Q: The target is dihydroorotate dehydrogenase from Rhodobacterales, with this sequence: MLIFKILRRPDWDAFRAAGATAGFGIDLVDGFIHFSTAAQVAETAARHFATQSDLVLLALQADALGADLKWEPSRGNALFPHLYRPMTLSDVLWDKSLPLGLSGHIFPEGLW

The starting design is a 92-residue minibinder: NLTEKDYENKREAFELAKEFANELLEALSGKSDSEKLRIVKEKLKEKLRKEKASAKEPKLAKYYQFLIDEVDNSETLEQLINLIESDYGYGY

The predicted pose of the binder on its target:
């Protein structure tokens, strides 16, 4: 099952340069890296990245992340995937640009 | 792992920022968006820095710092409004 992380381009550049990250923004305060499922990621973009351009979408394979990936209740009592360790570049299956369109961000099709 | 106290601190920081920013925006109703952005960014960061300095809970101070950084990074009034209206205080 794929899970997704939305990053600002400079954060992706820094992650690539370092090889690992403890997360970005609110992740660093909460103490875990927030991810979204395919069903959740569009709302995540609308709530937390509205009107922002130059975003990157990362895809990870949830069942490859091990026991540090926990599914915890959050927005709307839905379970969200939270990673309780640094994410490494080897955890990332692929990266793609997430462009801003007229009605919000444009997500890749046929890759879900 | 977020404790109940951690969620309370998160909500406190976000609600304070929202209330303060909305009061400023109402007082500035006759100004342009760029003028609103400039004034709200300046005053909101000043308020958040004061609140961070007096915060007794370490996580509360860290949530104030997150907000200071995100306010500083806001480049449009719409981005600033989206930040203060976000559900970060209620999680995802």
């Amino acid at each position: 099952m794929l899970i997704f992380k939305i990053l600002r381009r400079p954060d992706w550049d820094a992650f690539r340069a370092a090889g690992a990250t403890a997360g970005f923004g609110i992740d660093l305060v909460d103490g875990f890296i927030h991810f979204s499922t395919a069903a959740q990621v569009a709302e995540t973009a609308a709530r937390h990245f509205a009107t922002q351009s130059d975003l990157v979408l990362l895809a990870l394979q949830a069942d490859a992340l091990g026991a540090d990936l926990k599914w915890e209740p959050s927005r709307g009592n839905a379970l969200f995937p939270h990673l309780y360790r640094p994410m490494t570049l080897s955890d990332v299956l692929w990266d793609k640009s997430l462009p801003l369109g007229l009605s919000g961000h444009i997500f890749p099709e046929g890759l879900w | 792992n977020l404790t109940e106290k951690d969620y309370e601190n998160k909500r406190e920081a976000f609600e304070l920022a929202k209330e303060f920013a909305n009061e400023l925006l109402e007082a500035l109703s006759g100004k342009s968006d760029s003028e609103k952005l400039r004034i709200v960014k300046e005053k909101l960061k000043e308020k958040l820095r004061k609140e961070k300095a007096s915060a007794k809970e370490p996580k509360l101070a860290k949530y104030y710092q997150f907000l200071i950084d995100e306010v500083d990074n806001s480049e449009t009034l719409e981005q600033l409004i989206n930040l203060i209206e976000s559900d970060y205080g209620y999680g995802y």

How does it sit on the target?

A: All structures and outcomes here are computed predictions, and real binding may differ. The binder's Lys10, in helix 1, and Lys59, Tyr63 and Phe66, in helix 3, gather around the target's Gly25, Ile26, Val29 and Asp30. Binder Glu70 and Asp87 form salt bridges with target Arg8 and Arg47, respectively. Both ends of the binder also reach the target.

Q: That design is our incumbent, the best so far. Binder Lys59 rests on target Val29 and hydrogen-bonds to its backbone. Does p.Lys59Arg gain or lose affinity?

A: Neither; predicted affinity is conserved. Arginine gives up the packing but keeps the hydrogen bond, so either long, basic side chain seems to serve.

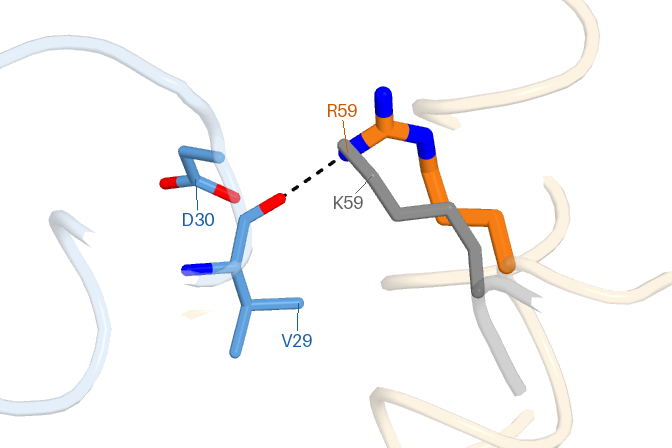
The p.Lys59Arg change beside target Val29 and Asp30, with the old side chain gray, the new one orange and target residues blue. In every panel, a dashed line is a polar contact in that particular model; the text counts only contacts that most of the models share.

Q: Binder Phe66 lies against target Gly25 and Ile26. Is the p.Phe66Tyr variant a stronger binder?

A: No, it is predicted to bind about as well. Tyrosine covers the same residues, and its added hydroxyl finds no evident partner.

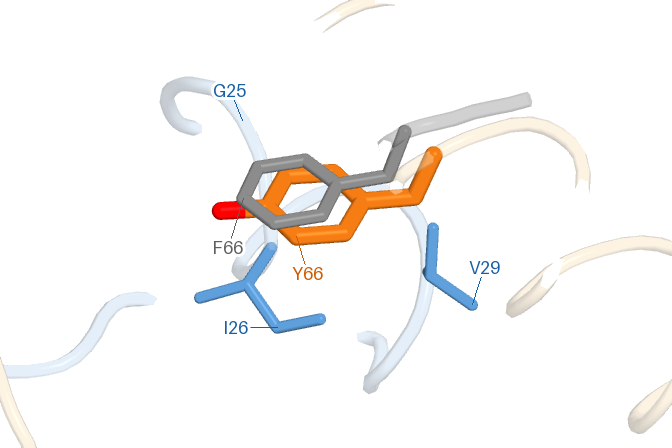
The p.Phe66Tyr change beside target Gly25, Ile26 and Val29.

Q: How does p.Phe66Asn, removing that ring from the same patch, affect the thermodynamic favourability of binding?

A: It is predicted to go down. The variant cannot be placed reliably, so its contacts are uncertain. A small polar amide probably cannot replace the broad surface that either aromatic ring offers target Gly25 and Ile26.

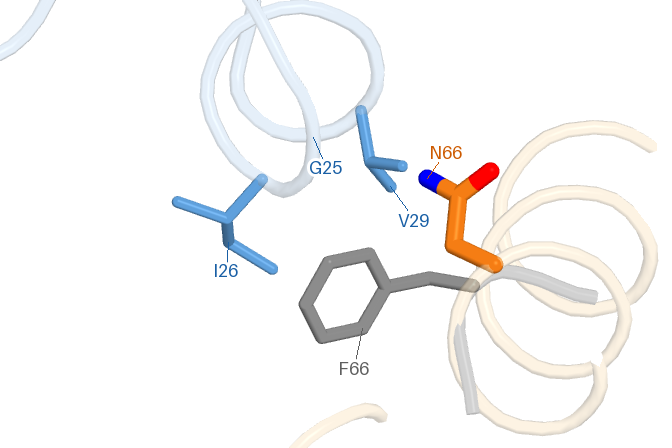
The p.Phe66Asn variant laid onto the incumbent's pose, with target Gly25, Ile26 and Val29.

Q: The binder's terminal Tyr92 touches target His34, Thr44, His48 and Phe80, and its backbone hydrogen-bonds to His34, Ser74 and His82. Does p.Tyr92His give better affinity than the incumbent has?

A: No, about equal predicted affinity. The smaller ring still meets target His34 and Phe80, and the backbone bond to Ser74 survives. The other contacts appear dispensable.

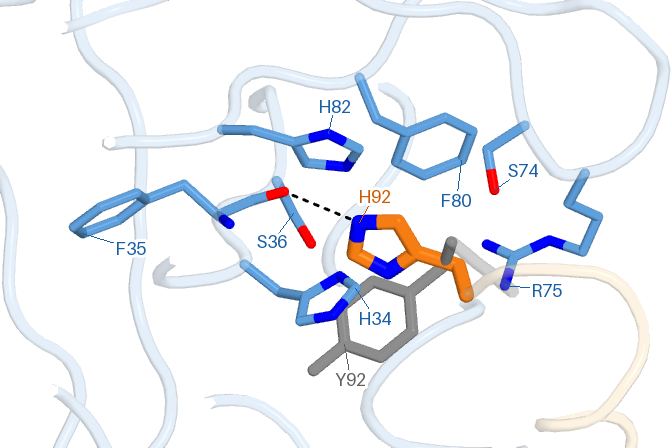
The p.Tyr92His change among target residues including His34, Ser74 and Phe80.

Q: With p.Tyr92Pro, proline takes over that same site. Is affinity gained or lost?

A: Neither, in the predictions. Proline touches only target His34, while binder Phe14 picks up target Ile26. Despite its many contacts, the tyrosine seems to contribute little that is essential.

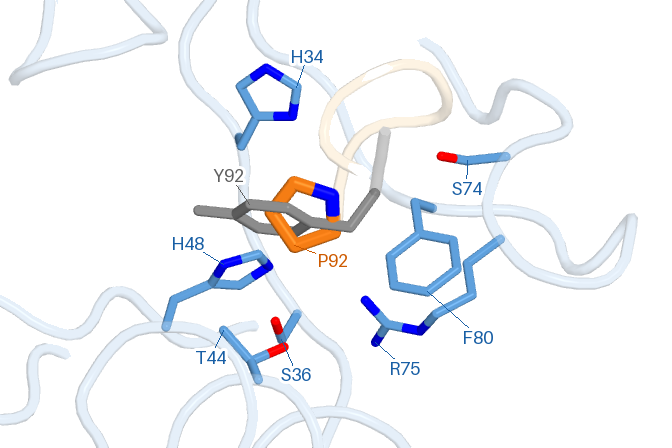
The p.Tyr92Pro change among target residues including His34, Thr44 and His48.

Q: Binder Tyr88, in the tail loop, has no lasting target contact. Does p.Tyr88Asn make a stronger binder?

A: No, modelled binding is much the same. Asparagine finds no partner either. Some contacts elsewhere lapse, including binder Glu70's bridge to target Arg8, without apparent cost.

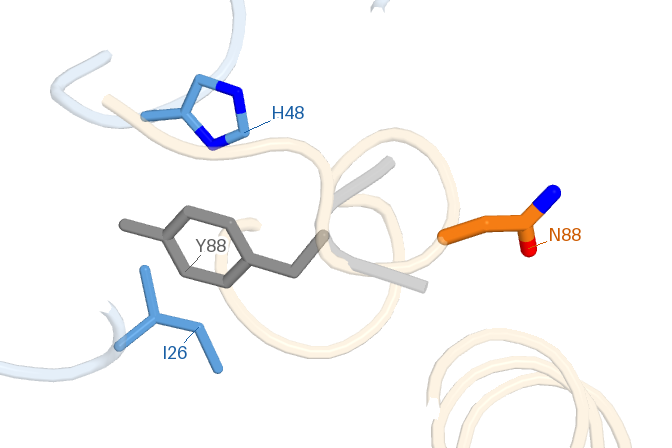
The p.Tyr88Asn change with target Ile26 and His48.

Q: Next door, binder Asp87 pairs with target Arg47. What does p.Asp87Leu do to the favourability of binding?

A: Computed favourability falls. Leucine cannot form the salt bridge and makes no stable contact, and binder Tyr92 loses part of its hold. Losing the charge while loosening the tail may be the cause.

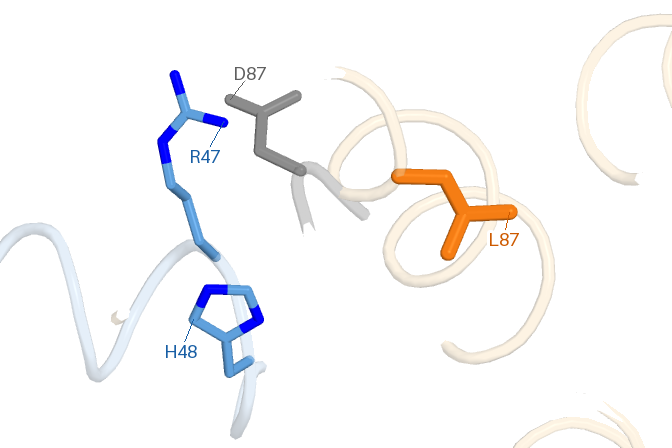
The p.Asp87Leu change beside target Arg47 and His48.

Q: Binder Lys62, in helix 3, only grazes target Val29. Does p.Lys62Ala improve affinity?

A: No, expected affinity is about equal. Alanine's methyl group settles against target Val29. Binder Asp87's bridge to target Arg47 disappears here too, suggesting that its loss alone does not explain the leucine result.

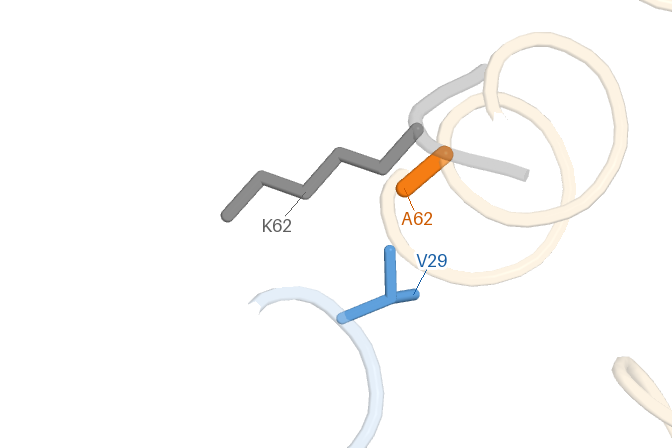
The p.Lys62Ala change beside target Val29.

Q: Back at the binder's unengaged Tyr88, does p.Tyr88Glu gain or lose affinity?

A: Predicted affinity holds level. Glutamate also stays free of the target, so this position appears to accept aromatic, polar and acidic side chains alike.

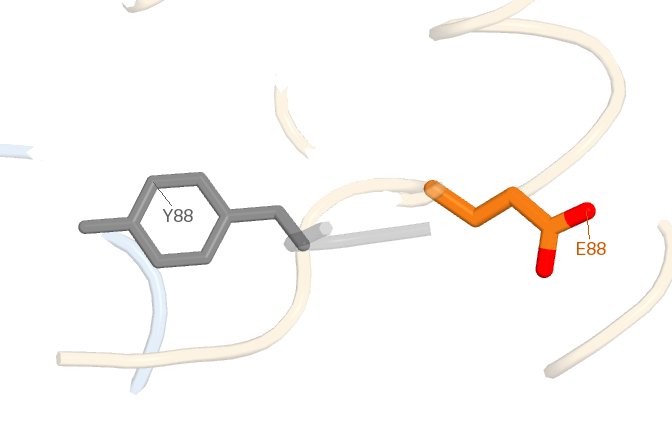
The p.Tyr88Glu change, with the old binder laid onto the new pose and no target residue close enough to draw.

Q: Binder Gln79, in helix 4, brushes target Thr51 and Gln52. Is the p.Gln79His variant a stronger binder?

A: No, it is expected to bind about as well. The histidine ring leans on target Gln52, presumably too modest a contact to matter.

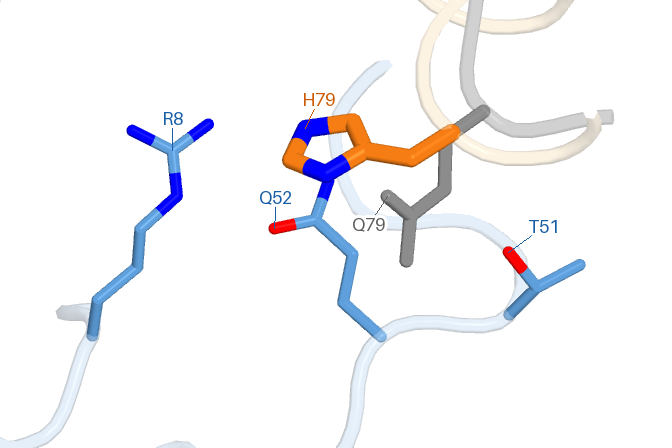
The p.Gln79His change with target Arg8, Thr51 and Gln52.

Q: Binder Leu2, in the opening loop, sits against target Asp30 and Phe32. How does p.Leu2Glu affect the favourability of binding?

A: It is essentially unaffected in the predictions. Glutamate leaves the surface, perhaps repelled by target Asp30, and the pose shifts. Binder Asn1 and Glu4 now engage target Pro73, which may offset the lost contacts.

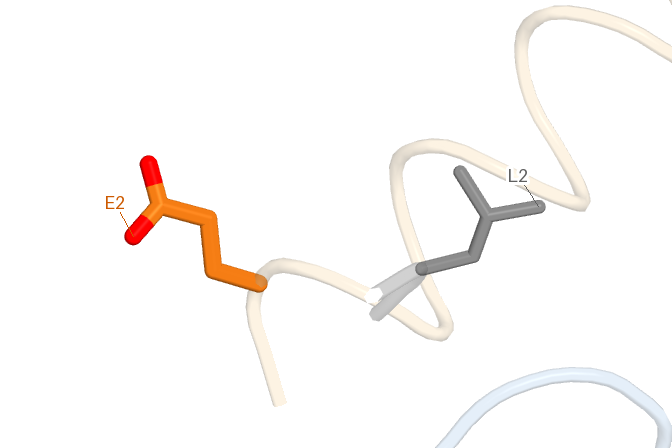
The p.Leu2Glu change, with the old binder laid onto the new pose and no target residue near enough to show.

Q: The starting design is still the incumbent, and its Asn73, in helix 3, has no settled target contact. Does p.Asn73Tyr give better affinity?

A: Yes, far better predicted affinity, and this variant becomes the incumbent. Tyrosine lies against target Arg8. Aromatic rings suit arginine's flat, charged tip, and this one probably spans a gap that asparagine cannot. Binder Asn1 also trades a hydrogen bond to target Tyr84 for bonds to target Glu72 and Pro73, which may contribute.

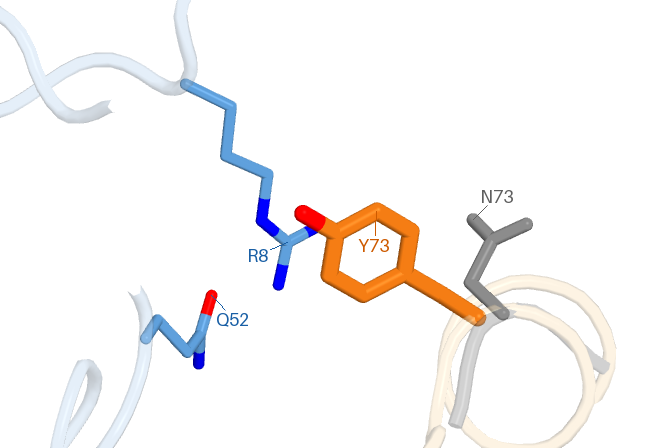
The p.Asn73Tyr change beside target Arg8 and Gln52.

Q: In this incumbent, binder Leu2 rests on target Asp30. Does p.Leu2Asn gain or lose affinity?

A: It loses a great deal of predicted affinity. Asparagine merely skims target Tyr84, and binder Asn1 loses its bonds to target Glu72 and Pro73. Leucine may brace this arrangement of the N-terminus, whereas the tolerated glutamate belongs to an earlier design that finds another pose.

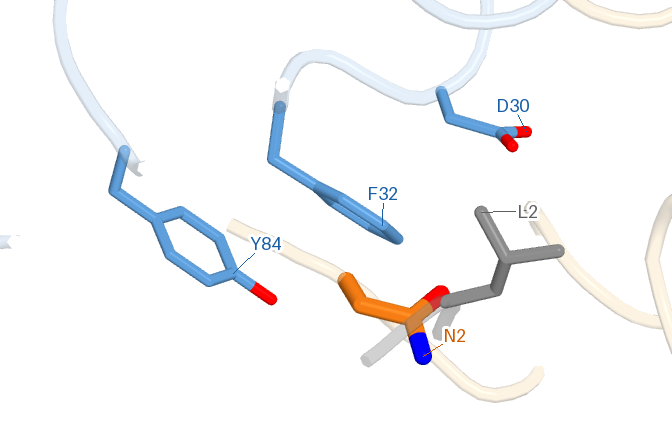
The p.Leu2Asn change with target Asp30, Phe32 and Tyr84.

Q: In the tail, binder Tyr90 hydrogen-bonds through its backbone to target Ser74 and Arg75. Is the p.Tyr90Gln variant a stronger binder?

A: Yes, it is predicted to be stronger, and the change joins Tyr73 in the incumbent. Glutamine lies along target Arg75 and hydrogen-bonds to that residue's backbone, while its own backbone bonds to target His48. The flexible amide seems to fit this polar site better, even though binder Tyr88 loses the contacts with target Ile26 and His48 that it has in the previous incumbent.

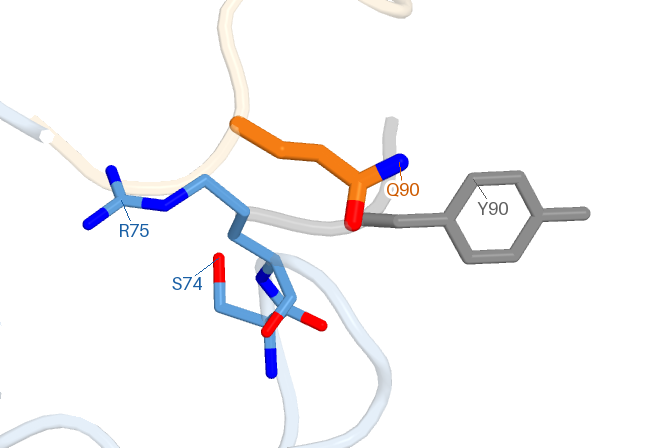
The p.Tyr90Gln change beside target Ser74 and Arg75, with the old binder laid onto the new pose.

Q: Binder Thr76, in the loop before helix 4, hydrogen-bonds to target Thr51. Does p.Thr76Asn make binding more or less favourable?

A: Computed favourability stays about level. Asparagine keeps that bond while a few contacts elsewhere reshuffle, so either small polar residue appears adequate. The incumbent retains threonine.

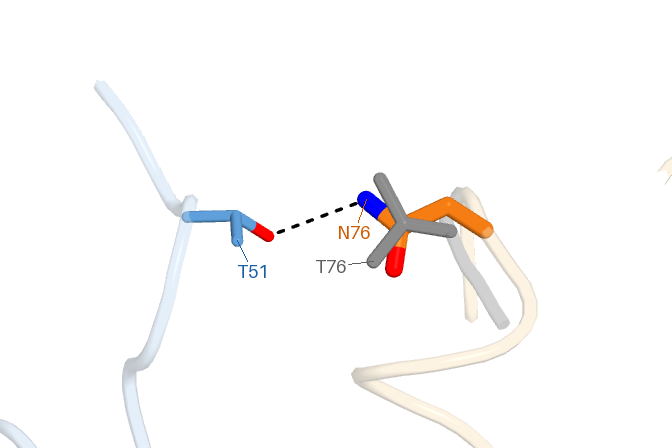
The p.Thr76Asn change beside target Thr51.

Q: Binder Lys10 lies across target Ile26 and forms a salt bridge with target Asp30. Does p.Lys10Trp give better affinity?

A: No, far poorer predicted affinity. Tryptophan makes no lasting contact, and contacts at both ends of the binder rearrange. Lysine probably suits the site by offering both a slim hydrocarbon stem and a positive tip.

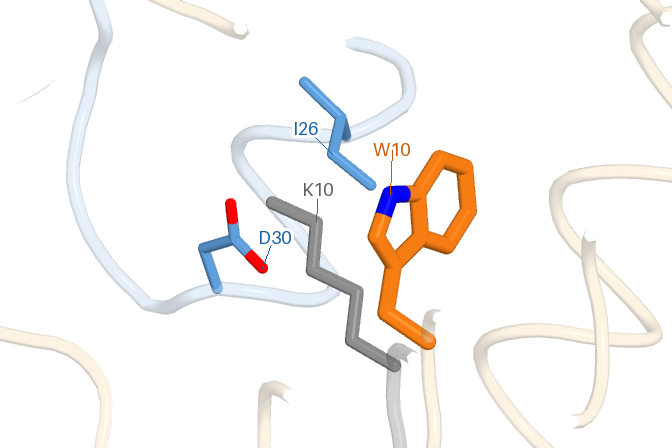
The p.Lys10Trp change beside target Ile26 and Asp30.

Q: With p.Lys10Tyr, a smaller ring replaces that same bridging lysine. Is affinity gained or lost?

A: Predicted affinity drops sharply. Tyrosine reaches target Val29 but gives up Ile26 and Asp30, and binder Asn1 lets go of target Glu72 and Pro73. Neither aromatic replacement supplies a positive charge, which points to the salt bridge, although bulk could also matter.

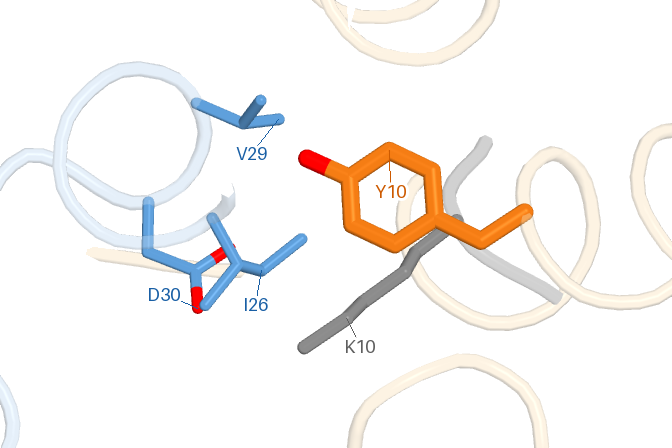
The p.Lys10Tyr change beside target Ile26, Val29 and Asp30.

Q: With Gln90 in the binder, its Leu2 still touches target Asp30. Does p.Leu2Asn make a stronger binder in this setting?

A: No, it is modelled as far weaker. Asparagine holds no steady contact, and binder Asn1 loses its packing on target Glu72 and its bond to target Pro73. This again suggests that leucine steadies the N-terminus.

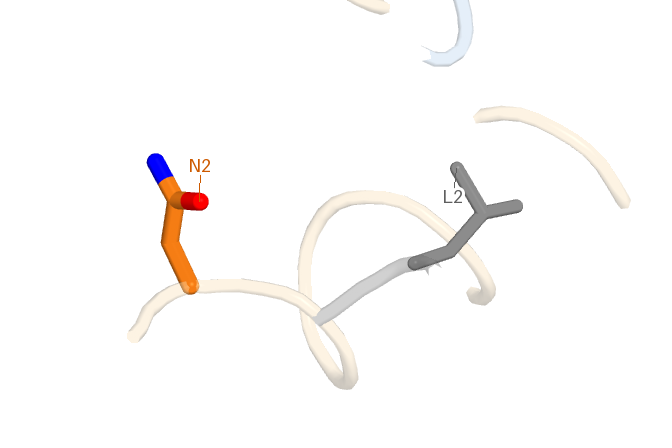
The p.Leu2Asn change, with the old binder laid onto the new pose and no target residue within drawing range.

Q: Which design is best overall?

A: The one carrying p.Asn73Tyr and p.Tyr90Gln, which has a confidently modelled interface and is predicted to bind far better than the start: NLTEKDYENKREAFELAKEFANELLEALSGKSDSEKLRIVKEKLKEKLRKEKASAKEPKLAKYYQFLIDEVDYSETLEQLINLIESDYGQGY

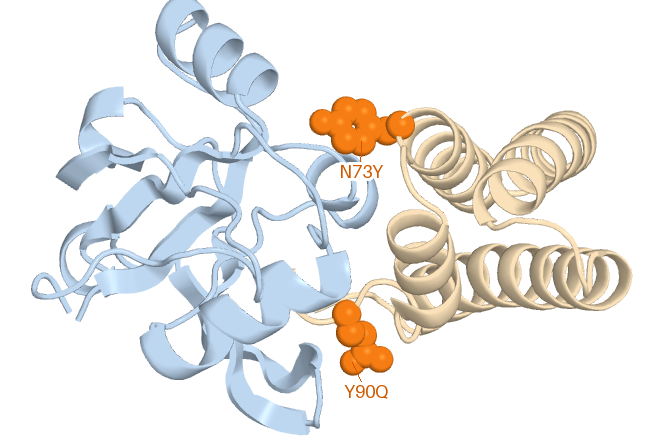
The final complex, with the target pale blue, the binder pale orange and binder Tyr73 and Gln90 as orange spheres.

Q: What does this target want from a binder?

A: The predictions favour covering the target's Gly25, Ile26 and Val29 with nonpolar surface while giving its Asp30 polar partners. On the binder, that means lysine at 10 and an aromatic ring at 66, alongside Tyr63, which no variant tests. They also favour tyrosine at 73 against target Arg8, the largest gain, and glutamine at 90 against target Arg75. With Tyr73 present, binder Leu2 is worth keeping.

Binder positions 59, 62, 76, 79, 88 and 92 tolerate the replacements tried, so a wealth of contacts need not mark an essential side chain. The changes to avoid, by these predictions, are bulky aromatics at 10, asparagine at 2 or 66, and leucine in place of the aspartate at 87.